Mutating a minibinder against a Xanthomonadales SH3 domain protein

The target was a variant SH3 domain-containing protein from Xanthomonadales. Its binding site was an aromatic surface bordered by charged residues, and the binder was a helical miniprotein of 94 residues.

Target sequence: MMARLLRDYRRTYADPVRFASGERVTLGARDGEWPQFIWATDAGGRSGWVHERYLDTTTGTTASAVRDYSALELDANAGERVRLIEEAGGWYWVENECGAQGWLPARDLSMEQERGDA

Starting binder: SLEEMLEMAKEMLELLEKAKAVEETDPELAEEYRDQFEEIMREFKQKYPEQAKKLEEKGALIAVPGLANFNIKIAIKRAKRTIKQLEKEIKENQ

Folding the sequences together gives this model.
């Protein structure tokens, strides 16, 4: 499925939390309002809120990653087309026409209807 | 500096309160205030990434879950927590 940027988007952090499947991460608290997100610290010491689907969230202070994950956001310009790959917690992991990938908020995307659906 | 961070946090709170004040009577204007808030928040995180991460972990500065799942009342409460935390740090470093 394809979408277009409604406005420019710029990544917030240059070095976000990331890990490979099977890596151990240190867990903090769940977000008080959005408990699907848990504070995670990767092996390199990078931290952030990570959607629980990427973690084996047993009750404890550590977890194994169940999938490769990066919190990298995609820099993008208004009107730019992206391919939607996965949705988590109001964000889409996308790929632009140059092959670069990253997260964009669903709020900033306009879905191109009937493209690829037929 | 902590003083610049505090000024940015106060500006963020002001924009959120303006958005809330008009959200039912002028939703287009409320969205403009929200957009301005988000721009300042991004600037804060880019300029002060380590302080921003500390605030995010404490449930103060809005992070990934709250940006995508925006709730104005929660955002205002979190902006007030950010201000309180920064004021505490300024006192402790004086």

On the target, strands supplied F37, W39, S47, W49 and W91, and a helix supplied R107. Loops contributed Y9 through Y13, D15, D31, E33, W34, G89 and G90. Every structure and outcome below was computed, and none was measured. Each mutant was made from, and compared with, the current lead, initially the starting binder. Mutations always refer to binder residues.

1. K53E reversed the charge of a helix 3 lysine that lay against target Y13, W39 and S47 and hydrogen-bonded to the S47 backbone. The mutant was predicted to bind far worse, and no reliable pose emerged. Glutamate cannot donate a hydrogen bond and is a poor partner for aromatic faces, which may explain the loss.

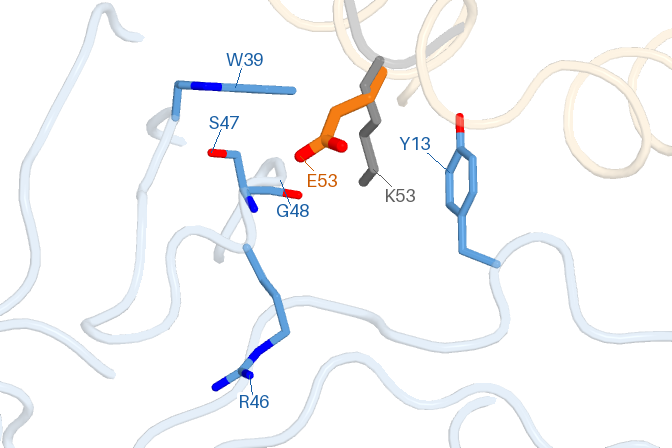
K53E laid onto the earlier pose near target Y13, W39 and S47, with the old side chain gray, the new one orange and target residues blue. Throughout, dashed lines are the polar contacts of just the one model drawn; the discussion ignores those that don't recur across predictions.

2. D35S+K53R+A68D altered a salt bridge to target R107, the same lysine, and an alanine resting on target G90 and W91. The modelled interaction got weaker. R53 kept the aromatic contacts, but S35 and D68 only grazed the target, and helix 4 lost contacts with target W34, F37 and W91. No single mutation could be blamed.

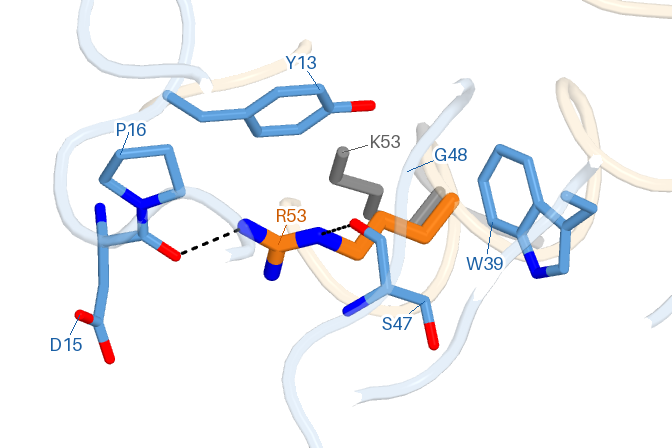
K53R with target Y13, D15, W39 and S47.

3. A68N changed only the helix 4 alanine that sat against target G90 and W91. It was expected to hurt binding. N68 found no stable partner, and binder V64 and L67 came away from target W91, suggesting that a larger, polar side chain did not fit this close approach.

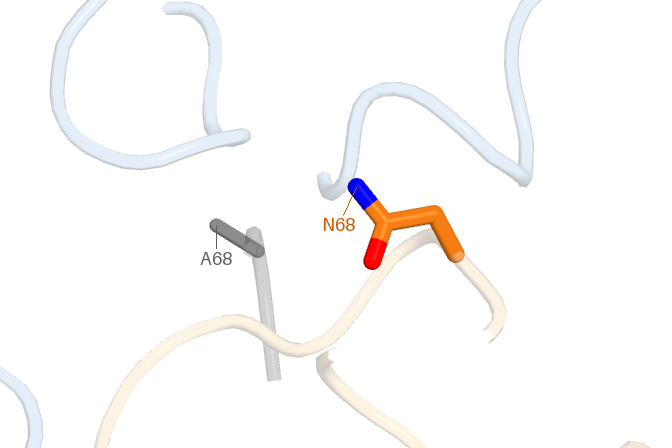
A68N, with the old binder laid onto the new pose and no target residue near enough to draw.

4. E31S replaced a helix 2 glutamate that formed a salt bridge with target R107. This mutant came out behind in the prediction. Serine still hydrogen-bonded to R107, but the helix 4 contacts rearranged. A short neutral group was probably an inadequate substitute for the charge pair.

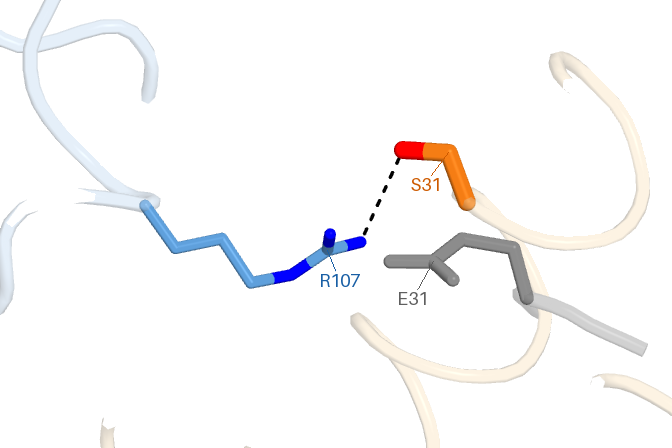
E31S with target R107.

5. Q46N shortened a helix 2 glutamine that hydrogen-bonded to the backbone of target R11. The change was predicted to diminish binding. N46 merely brushed target R11 and T12, and helix 4 lost contacts with target W34 and W91. The amide, one methylene shorter, apparently could not reach its partner.

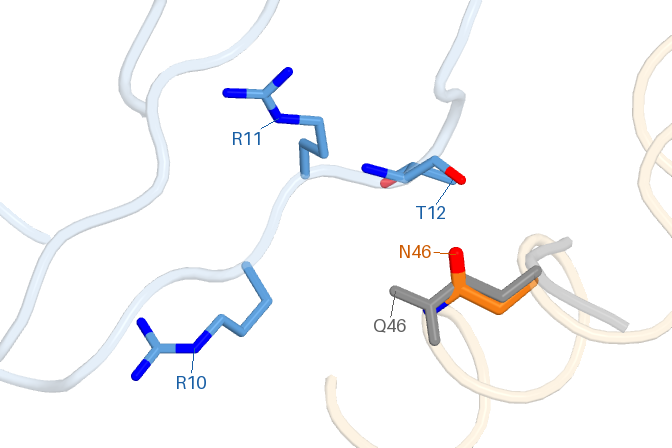
Q46N with target R10, R11 and T12.

6. V64P exchanged a helix 4 valine that packed against target W91 and hydrogen-bonded to it through its own backbone. The mutant was predicted to bind better and became the current lead. P64 made the same contacts, so these did not explain the gain. Proline may have stiffened the start of the helix in a useful shape.

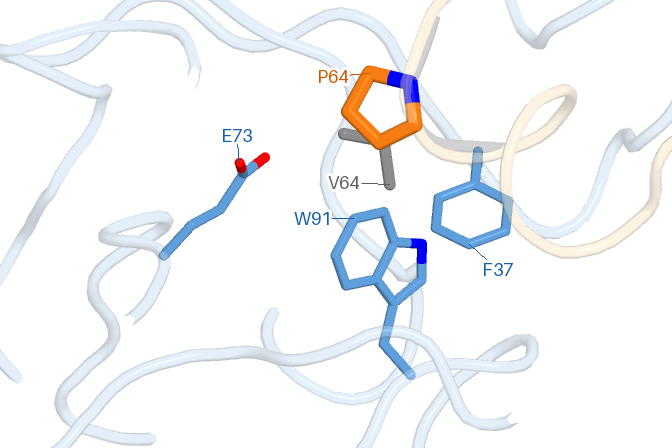
V64P with target F37, E73 and W91.

7. Q46R put a longer, charged residue in place of the glutamine bonded to the target R11 backbone. Predicted binding was about the same, and the lead stayed. R46 bonded to the backbones of target R10 and R11 and touched T12, while binder R42 left R10 for target Y9. One arginine seemed simply to take over from another.

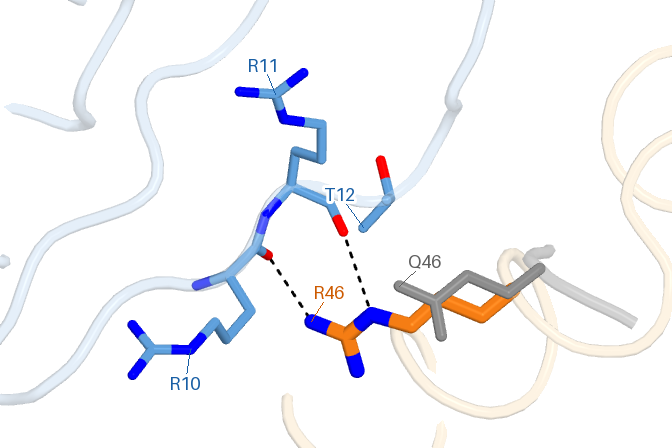
Q46R with target R10, R11 and T12.

8. N69K replaced a loop asparagine that lay on target W34 and hydrogen-bonded to the backbone of target G89. The modelled interaction got much weaker. K69 hardly touched either residue, so a long, flexible side chain probably suited this spot less well than a compact amide.

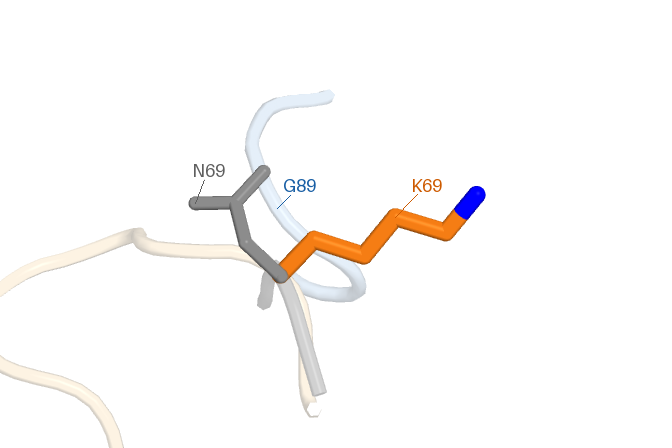
N69K near target G89, with the old binder laid onto the new pose.

9. K45M+A52V+K53R changed a lysine lying on target T12 and Y13, an alanine just grazing Y13, and the lysine beside target Y13, W39 and S47. The combination came out far behind in the prediction. M45 kept its contacts, but V52 had no stable partner, R53 retained only W39, and binder P49 left Y13. Disturbed packing around that tyrosine was a plausible cause, though the mutations were not separated.

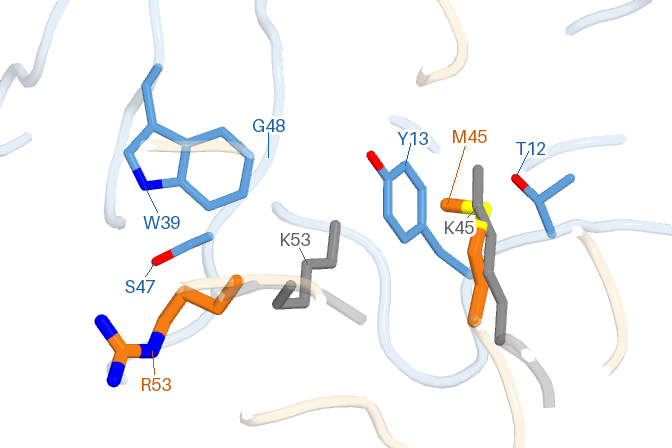
K53R and K45M with target T12, Y13, W39 and S47.

10. I74L swapped a helix 5 isoleucine, packed against target E33 and W34, for its isomer. It was expected to hurt binding severely. L74 touched the same residues, and only the distant contact between binder P49 and target Y13 disappeared. The contacts did not account for so large a drop, although side-chain branching may have mattered.

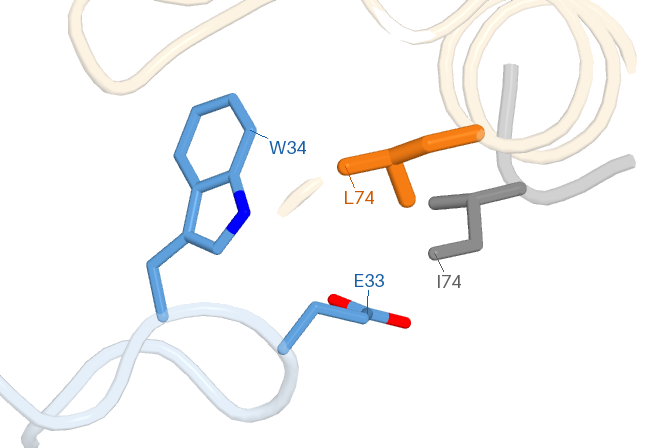
I74L with target E33 and W34.

11. N69T placed threonine where asparagine had touched target W34 and bonded to the target G89 backbone. The mutant was predicted to bind worse. T69 stayed on W34 but lost the hydrogen bond, probably because its hydroxyl had less reach than the amide.

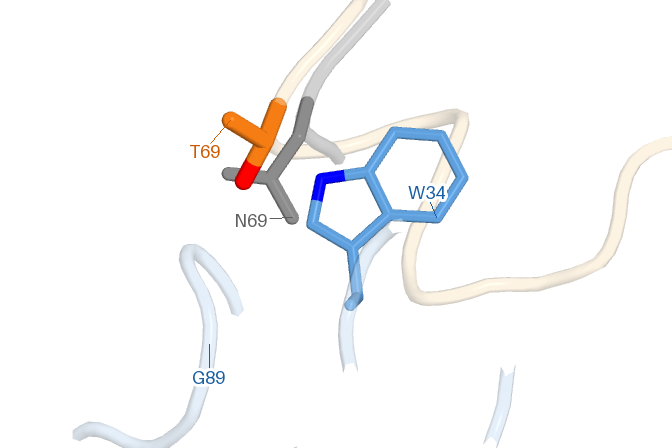
N69T with target W34 and G89.

12. P65Q replaced a helix 4 proline nestled among target W34, F37 and W49. It was predicted to boost binding and joined V64P in the current lead. Q65 kept those aromatic contacts and hydrogen-bonded to target D31, while binder K53 gained a bond to the target D15 backbone. Glutamine probably suited a site with aromatic walls and a polar rim.

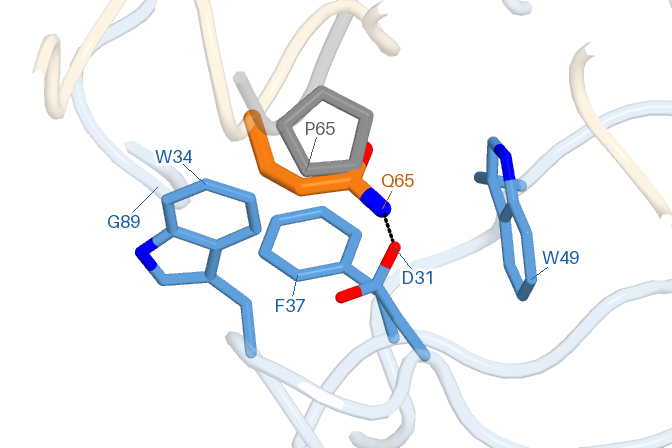
P65Q with target D31, W34, F37 and W49.

13. Q46R was tried in this new background, where the glutamine bonded to the target R11 backbone and touched target T12. The prediction was essentially unchanged, and the mutation was not kept. R46 again added a bond to the target R10 backbone as binder R42 shifted toward target Y9, so the gains and losses may have cancelled.

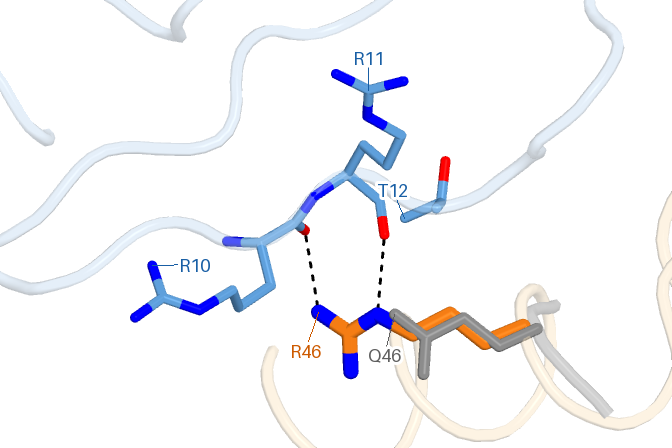
Q46R with target R10, R11 and T12.

14. N69K was also revisited, in a model where the asparagine's only steady contact was target W34. The modelled interaction got weaker. K69 still lay on W34, but binder K53 lost its bond to the target D15 backbone. Local contacts offered little explanation, and asparagine may also have helped shape its own loop.

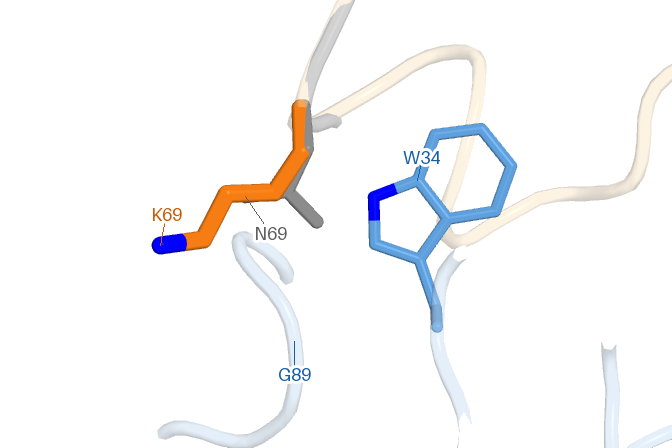
N69K with target W34 and G89.

15. Q46R+I62L+A63P changed the glutamine at target R11 and T12, a loop isoleucine with no stable target contact, and a loop alanine touching target W49. The mutant came out ahead in the prediction and became the current lead. L62 reached target W34, P63 lay against both W34 and W49, and R46 bonded to the target R10 and R11 backbones, although binder Q65 lost its bond to target D31. Since Q46R alone had been neutral, better coverage of the tryptophans was the likelier cause, but neither loop mutation was tested alone.

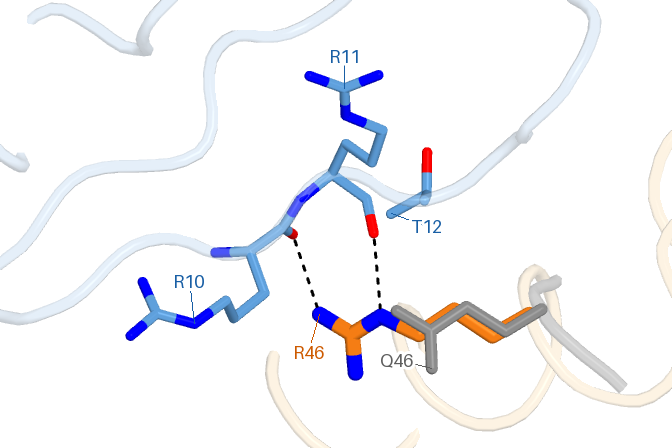
Q46R with target R10, R11 and T12.

16. P49A+E56L+N69G altered a proline on target Y13, a glutamate that bonded to target Y13 and W49 and lay on W39, and the asparagine at target W34 and G89. The mutant was predicted to bind far worse. A49 and G69 made no lasting contacts, and L56 stayed on W39 and W49 but lost Y13. Uncovering the tyrosine and removing polar anchors probably both contributed, though their shares were unknown.

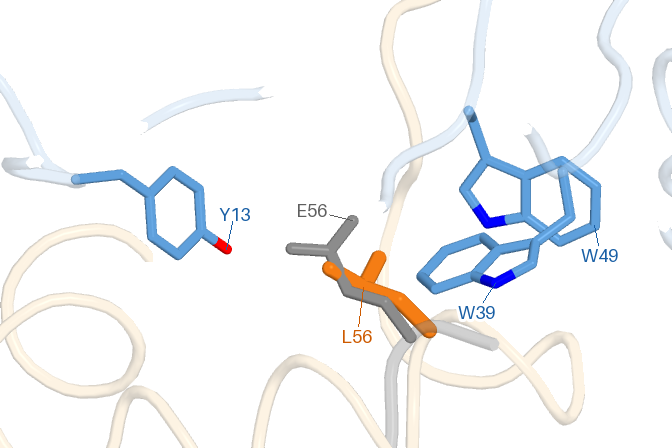
E56L with target Y13, W39 and W49.

17. R78L replaced a helix 5 arginine that formed salt bridges with target D31 and E33. It was predicted to diminish binding sharply, and the model gave no dependable pose. Leucine presumably left this acidic loop without its complementary charge.

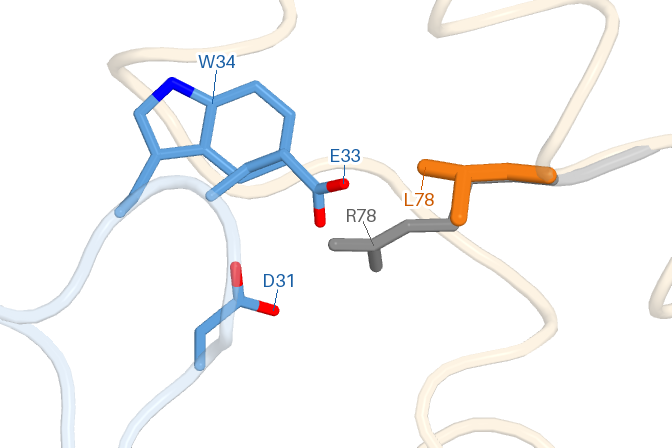
R78L laid onto the earlier pose near target D31, E33 and W34.

The best design was mutant 15, which carried Q46R+I62L+A63P+V64P+P65Q. It was predicted to bind far better than the starting binder, with a confidently modelled interface.

Final binder: SLEEMLEMAKEMLELLEKAKAVEETDPELAEEYRDQFEEIMREFKRKYPEQAKKLEEKGALLPPQGLANFNIKIAIKRAKRTIKQLEKEIKENQ

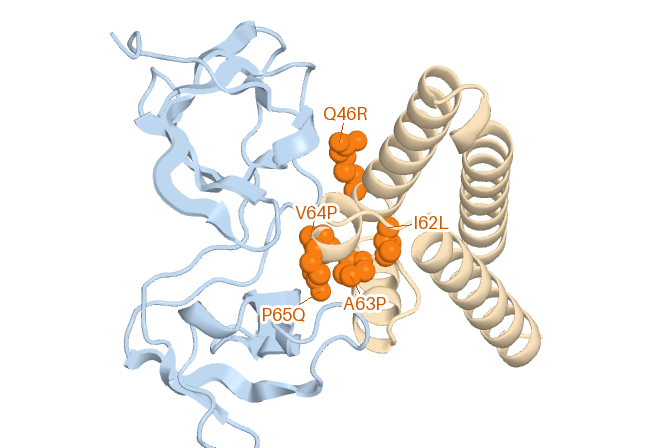
The final complex, with the target pale blue, the binder pale orange and the side chains that differ from the start as orange spheres.

The predictions favored close coverage of target W34, F37, W49 and W91 by binder positions 62 to 65, with leucine, two prolines and glutamine. Nearby, they preferred a small alanine at 68, asparagine at 69 and isoleucine at 74. Around target Y13 and W39, the best models kept binder K53 and E56, along with K45, P49 and A52, although only position 53 was varied alone. Position 46 needed a hydrogen-bond donor long enough to reach the target R11 backbone, either glutamine or arginine.

At the edges, the predictions favored complementary charge: binder R78 opposite target D31 and E33, and binder E31, accompanied by D35 and E38, opposite target R107. They disfavored removing the charge at binder 31 or 78, reversing it at 53, shortening 46, placing a larger polar residue at 68, and even seemingly mild substitutions at 69 and 74.